Student: The target is a BamD-like domain-containing outer membrane lipoprotein from Flavobacteriia: MRIHWTWALSLPLWIACQNPEAEAEALIEAMQSDTSDLADATMQDTSGWRETYAVFEAAAESVESDSLWARYRLIAGDVQSQVPGGALFAIQTYLEVADSLRQRKEGALALFSVAVTFDEKLGDRSRAVQALSMLMDRYPGTQMAETARSYRDVLLFENDESLLDKIHSWQTNEEPQEP

The starting design is a 94-residue minibinder: MSERLEEKLRRIVRRLYDLATNGVDSVEELERAFSSLLAEEADSLEEFRALFRASREFYRKLRAYVEAKDRMMSLMARFLYGDDPSDEEFFSPP

Folding the sequences together gives this model.
Amino acid sequence: MRIHWTWALSLPLWIACQNPEAEAEALIEAMQSDTSDLADATMQDTSGWRETYAVFEAAAESVESDSLWARYRLIAGDVQSQVPGGALFAIQTYLEVADSLRQRKEGALALFSVAVTFDEKLGDRSRAVQALSMLMDRYPGTQMAETARSYRDVLLFENDESLLDKIHSWQTNEEPQEP
Amino acid sequence: MSERLEEKLRRIVRRLYDLATNGVDSVEELERAFSSLLAEEADSLEEFRALFRASREFYRKLRAYVEAKDRMMSLMARFLYGDDPSDEEFFSPP
């Protein structure tokens, strides 16, 4: 099945060349109304993702707003994370946002994205735990930190031996004592 | 806890962990799976209560994980592709 990215190319070229932010926002609007097509097998095909990534990268470079910059960079990272071999590049993009915007919610969202990408794309739970710990350290006493704690707690249940050892530990603690 | 009851507990915990981390659709599905696993493994009401008591803290942590991750993924989708969530949704105390 072929996806027709020529829709994006059929926009007036002089508008797209002159305003990368407008091109990015038009693409977001298309994604909102037709997300099943964008989540389609063509993202797996990789040719459409390069054009999408370039749009959001250019938009991020063209804006001065921290919020818009972070939005476009995080979308670009999201695109990178969905292609084979893209997860580490996505993590680098997310970490740039996290370190640039430490006092803003966008920095916390970026750290959460790092953790999810390590966990779900790379199977690296140790580094996912580190990213969640960074989130907790940077945003203490917040709902973001509590969310990170809940996620980290579950990741810490499993290492090569730990799930069975934790069950045994709970049983040992339960056996000597009946409250 | 008997060695047989311990083996039943290990099976419940492992299967529940795998479900929660590999694609449970909702907290309600996780709760139904927990109840079903307890009923499948228990040979009596007394065993059911013992297995539930031994595993309830683990289940509570898995439930909290599913709820928290679902909330965060929703906030992320709203930020990237929808309406910008308020700072209060992120920074309010839990």

How does it sit?

Tutor: All structures and outcomes here are computed predictions, untested by experiment. The binder's third helix lies across the target's helices, running from the target's Trp170 and Phe157, past Phe112 and Leu109, to Ile75 and Met31. The first helix meets the target around Leu163 and Ile167, while the short fourth helix and tail settle by its Lys105 and Met144.

Student: Is binding predicted to be better or worse with isoleucine in place of Arg10 and tyrosine in place of Ser92?

Tutor: Worse. In the first helix, Ile10 keeps the target's Leu164 and adds Asp160. In the tail, Tyr92 leans on the target's Thr142 but lacks serine's backbone hydrogen bond to Gln143, and the binder's Phe90 loses its own to Met144. Phe91 picks up the Gln143 bond, so the tail seems to shift, perhaps unfavourably.

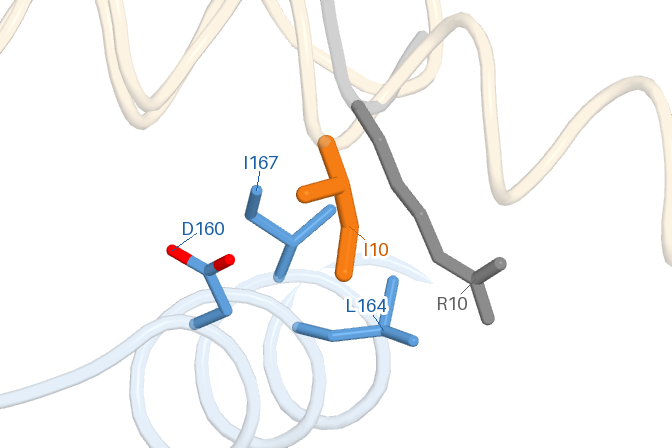
Isoleucine in place of Arg10 near the target's Asp160 and Leu164, with the old side chain gray, the new one orange and target residues blue. Each close-up shows one of several predicted models, with close polar atoms joined by dashes; only those that persist from model to model count as bonds in the text.

Student: How do phenylalanine in place of Leu9 and proline in place of Lys69 affect the computed favourability of binding?

Tutor: It falls sharply, and the binder cannot be placed reliably. Leu9 only grazes the target, whereas Lys69 forms a salt bridge with its Glu120. Proline removes that charge and probably disrupts the third helix, though Phe9 may contribute.

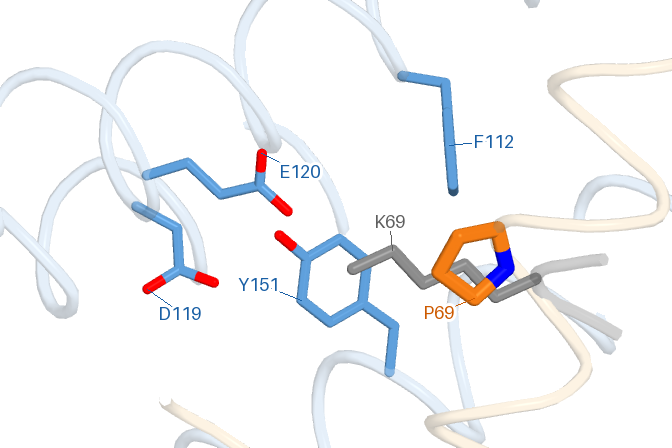
Proline in place of Lys69, with the target's Phe112, Glu120 and Tyr151.

Student: Are valine in place of Leu9 and tryptophan in place of Phe90 expected to be favourable?

Tutor: No, unfavourable. Val9 rests against the target's Ile167, but the binder's Arg10 leaves Leu164. Trp90 meets the same target residues as phenylalanine, Lys105, Leu109 and Met144, yet loses the backbone bond to Met144. The larger ring may displace the fourth helix.

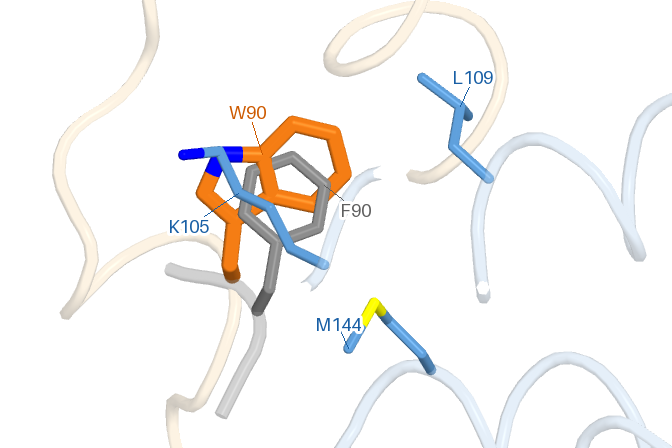
Tryptophan in place of Phe90, with the target's Lys105, Leu109 and Met144.

Student: Predicted gain, loss or no change from glycine in place of Tyr81, leucine in place of Glu89 and alanine in place of Phe91?

Tutor: A large loss. Tyr81, ending the third helix, covers the target's Met31 and Ile75 and hydrogen-bonds to Asp78. Phe91 nestles among the target's Arg104, Lys105, Tyr139 and Thr142. Removing both rings gives up that burial, and new backbone bonds from Leu89 and Ala91 apparently cannot compensate.

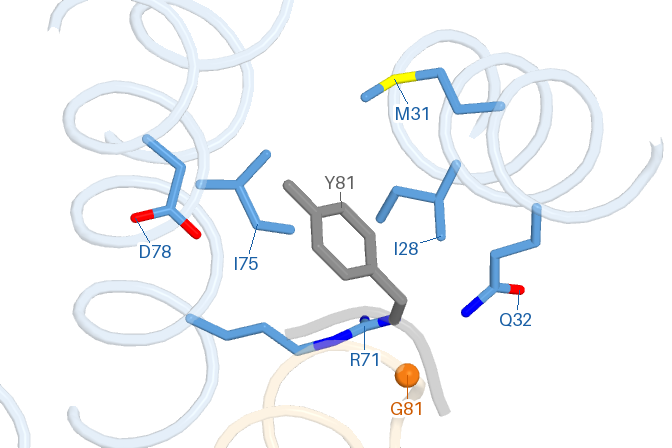
Glycine in place of Tyr81, with the target's Met31, Ile75 and Asp78.

Student: Is the variant with leucine in place of Phe79, arginine in place of Glu89 and tyrosine in place of Phe91 a stronger binder in the predictions?

Tutor: No, much weaker. Phe79 fills a pocket between target helices, and the smaller leucine keeps Lys105 and Leu109 there but loses Ala70, Leu74 and Glu106. Tyr91 retains only the target's Lys105, and Arg89 finds no lasting partner. Poorer packing at both aromatic sites is a plausible cause.

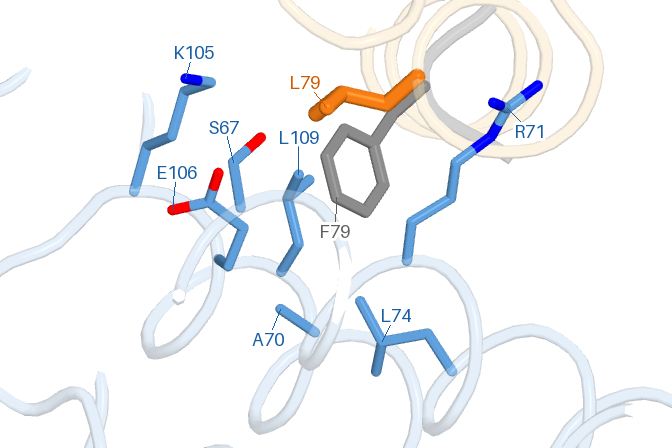
Leucine in place of Phe79, with the target's Ala70, Leu74, Lys105 and Leu109.

Student: Do phenylalanine in place of Leu80 and asparagine in place of Ser92 give better predicted affinity than the incumbent has?

Tutor: No, poorer. Phe80 touches the target's Leu74 and Ile75 just as leucine does, but neighbouring Tyr81 slips off Ile75. Asn92 loses the backbone bond to the target's Gln143, and Phe90 the one to Met144. Crowding or a loosened tail could be responsible.

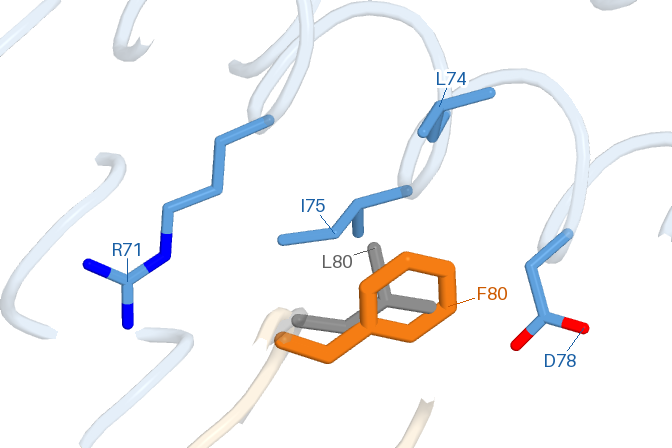
Phenylalanine in place of Leu80, with the target's Leu74 and Ile75.

Student: Should binding be better or worse with valine in place of Leu9, alanine in place of Leu62 and methionine in place of Lys69?

Tutor: Far worse, by prediction. Ala62 hardly reaches the target's Val154, which leucine covers. Met69 trades the Glu120 salt bridge for nonpolar contact with the target's Phe112 and Tyr151. Val9 stays marginal, while the binder's Val13 and Tyr17 lose contacts, suggesting that both long helices sit less snugly.

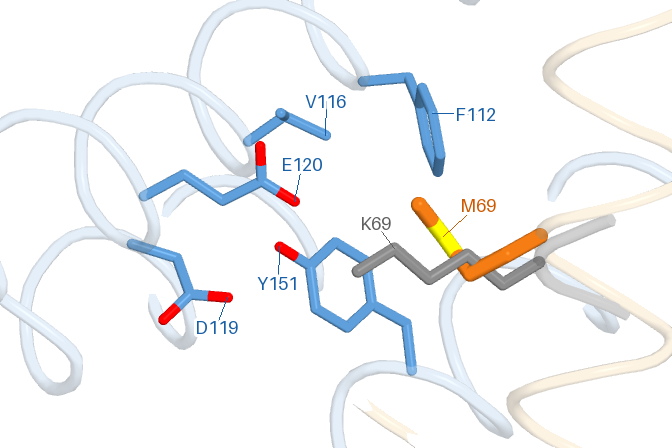
Methionine in place of Lys69, with the target's Phe112, Glu120 and Tyr151.

Student: What happens to the modelled favourability of binding with asparagine in place of Lys61 and leucine in place of Phe90?

Tutor: It goes down. In the third helix, Lys61 pairs with the target's Asp153 and lies against Phe157, whereas the short, neutral asparagine touches only Trp170. Leu90 keeps phenylalanine's partners, so the missing salt bridge is the more visible suspect.

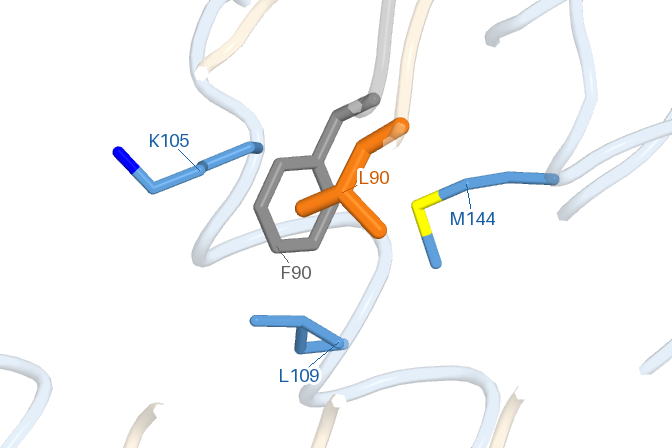
Leucine in place of Phe90, with the target's Lys105, Leu109 and Met144.

Student: Are arginine in place of Thr21 and phenylalanine in place of the binder's Arg71 predicted to be favourable?

Tutor: Yes, favourable, and this variant becomes the incumbent. Thr21, in the first helix, scarcely meets the target, but arginine is long enough to form a salt bridge with its Asp119. Phe71 lies against the target's Gln143, where the old arginine only brushed Thr147. Either new contact could help.

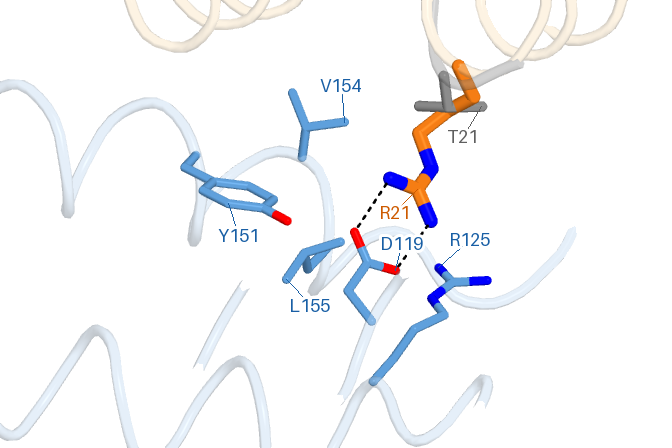
Arginine in place of Thr21, with the target's Asp119, Arg125 and Val154.

Student: Gain, loss or no change expected from phenylalanine in place of Tyr17, leucine in place of Phe58 and histidine in place of Tyr65?

Tutor: A large loss. Phe17 keeps the target's Val154 and Phe157 and adds Leu163. Leu58 holds the target's Ile167 and Trp170 but loses Phe157 and Leu163. His65 keeps tyrosine's partners, Tyr151 and Val154, though it is more polar, and the binder's Lys61 loses its salt bridge. This hydrophobic stretch probably prefers large, nonpolar side chains.

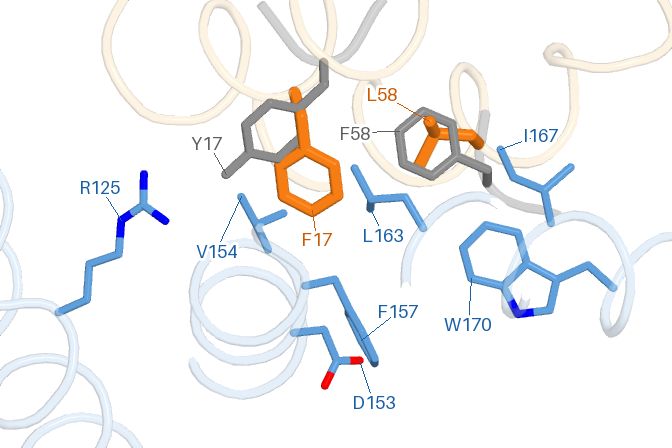
Phenylalanine in place of Tyr17 and leucine in place of Phe58, with the target's Val154, Phe157, Leu163 and Trp170.

Student: Do arginine in place of Glu6 and valine in place of Leu80 make a stronger binder in the model?

Tutor: No, a weaker one. Arg6, early in the first helix, gives up glutamate's hydrogen bond to the target's His168. The shorter Val80 keeps the target's Ile75 but no longer reaches Leu74. Both losses may matter.

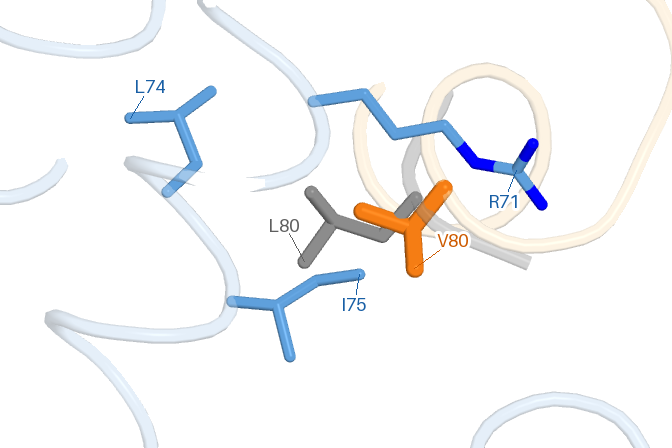
Valine in place of Leu80, with the target's Arg71, Leu74 and Ile75.

Student: Do phenylalanine in place of Tyr65, arginine in place of Phe71 and phenylalanine in place of Met72 improve on the incumbent's predicted affinity?

Tutor: Yes, better affinity, and all three carry forward into the new incumbent. Methionine at 72 touches the target's Phe112, Met144 and Thr147, while phenylalanine settles among Leu109, Phe112, Ser113 and Val116, a largely nonpolar hollow that should suit a ring. The binder's restored Arg71 keeps the Gln143 contact and hydrogen-bonds to the target's Thr147. Phe65 keeps tyrosine's partners. No variant separates these contributions.

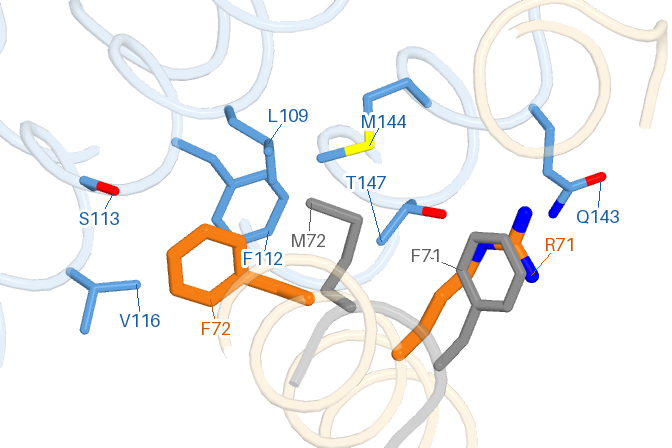
Phenylalanine in place of Met72 and arginine in place of Phe71, with the target's Leu109, Phe112, Val116 and Thr147.

Student: Better or worse predicted binding with arginine in place of Glu6, tryptophan in place of Phe65 and phenylalanine in place of Tyr81?

Tutor: Much worse. Arg6 again loses the target's His168. Phe81 has no hydroxyl for the target's Asp78 and also leaves Met31. Trp65 spreads onto the target's Phe112 and Ser150, but the binder's Lys69 loses its Glu120 salt bridge, perhaps crowded out. The extra surface apparently does not repay the lost polar contacts.

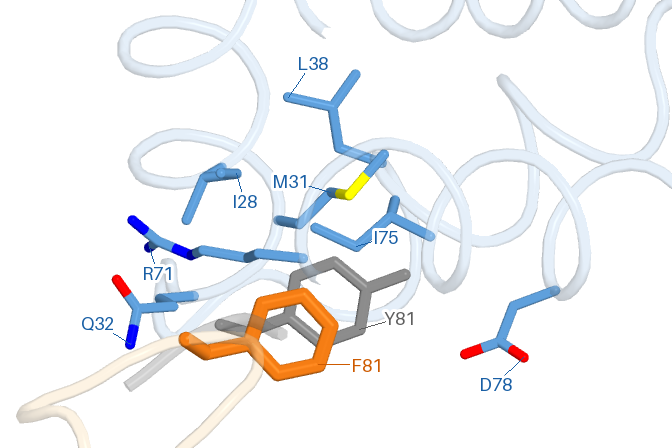
Phenylalanine in place of Tyr81, with the target's Met31, Ile75 and Asp78.

Student: How does the computed favourability of binding respond to tyrosine in place of Phe91 and leucine in place of Ser92?

Tutor: It drops. Tyr91 keeps the target's Thr142 but leaves Arg104, Lys105 and Tyr139, so the added hydroxyl may fit poorly. Leu92 loses the backbone bond to the target's Gln143, like the other replacements for this serine.

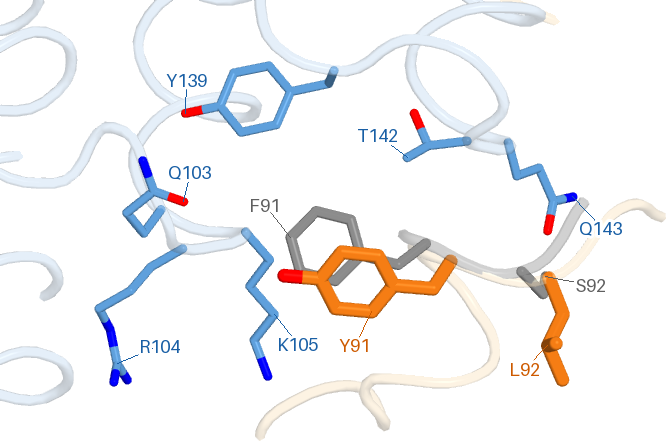
Tyrosine in place of Phe91 and leucine in place of Ser92, with the target's Arg104, Tyr139, Thr142 and Gln143.

Student: Are tyrosine in place of Arg21, proline in place of Phe72 and tyrosine in place of Phe91 favourable in the predictions?

Tutor: No, strongly unfavourable, and no dependable binding arrangement emerges. With no new contacts to read, chemistry suggests that proline distorts the third helix while removing a buried ring. Tyr21 also cannot form arginine's salt bridge to the target's Asp119.

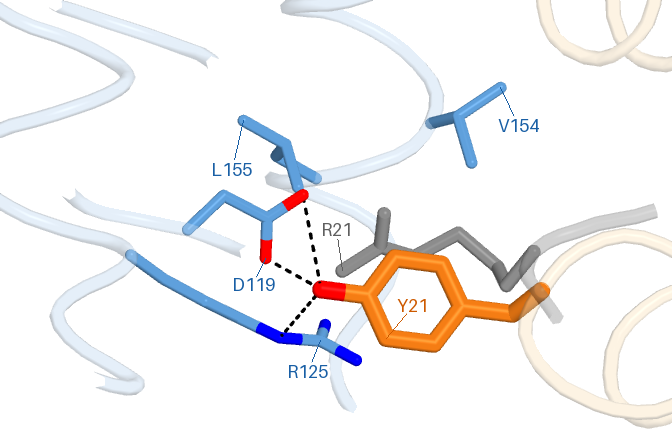
Tyrosine in place of Arg21, with the target's Asp119 and Arg125.

Student: Modelled gain, loss or no change from glutamate in place of Arg10, alanine in place of Phe65 and leucine in place of Phe90?

Tutor: A loss. Glu10 largely withdraws from the target's Leu164, and the binder's Arg14 loses its salt bridge to Asp160, possibly because of the added negative charge. Ala65 keeps the target's Val154 but cannot reach Tyr151. Leu90 again preserves its partners, so the contacts reveal no cost there.

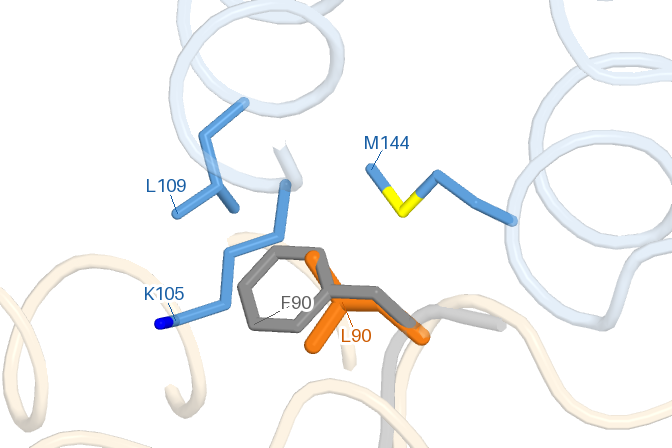
Leucine in place of Phe90, with the target's Lys105, Leu109 and Met144.

Student: Which design is best overall?

Tutor: The incumbent, with arginine in place of Thr21 and phenylalanine in place of both Tyr65 and Met72. Its modelled interface is confident, and it is predicted to bind far better than the start: MSERLEEKLRRIVRRLYDLARNGVDSVEELERAFSSLLAEEADSLEEFRALFRASREFYRKLRAFVEAKDRFMSLMARFLYGDDPSDEEFFSPP

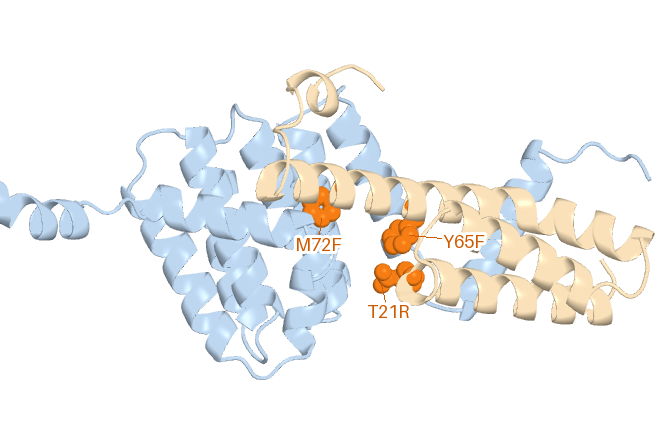
The final complex, with the target pale blue, the binder pale orange and side chains that differ from the start as orange spheres.

Student: What does this target want from a binder?

Tutor: The predictions favour an unbroken third helix bearing large hydrophobic side chains: Phe58 by the target's Phe157 and Trp170, Leu62 and Phe65 over Val154, Phe72 against Phe112, and Phe79 and Leu80 by Leu74. Tyr81 adds a hydroxyl for the target's Asp78, while Phe90, Phe91 and a small Ser92 hold the tail against the target's backbone.

Around that core they favour matched polar partners: the binder's Arg21, Lys61 and Lys69 for the target's Asp119, Asp153 and Glu120, and Glu6 for its His168. Because the changes come in groups, individual roles remain inferences. The predictions argue against proline in the third helix, shrinking the hydrophobic anchors, enlarging side chains that already fit, and trading salt bridges for extra nonpolar surface.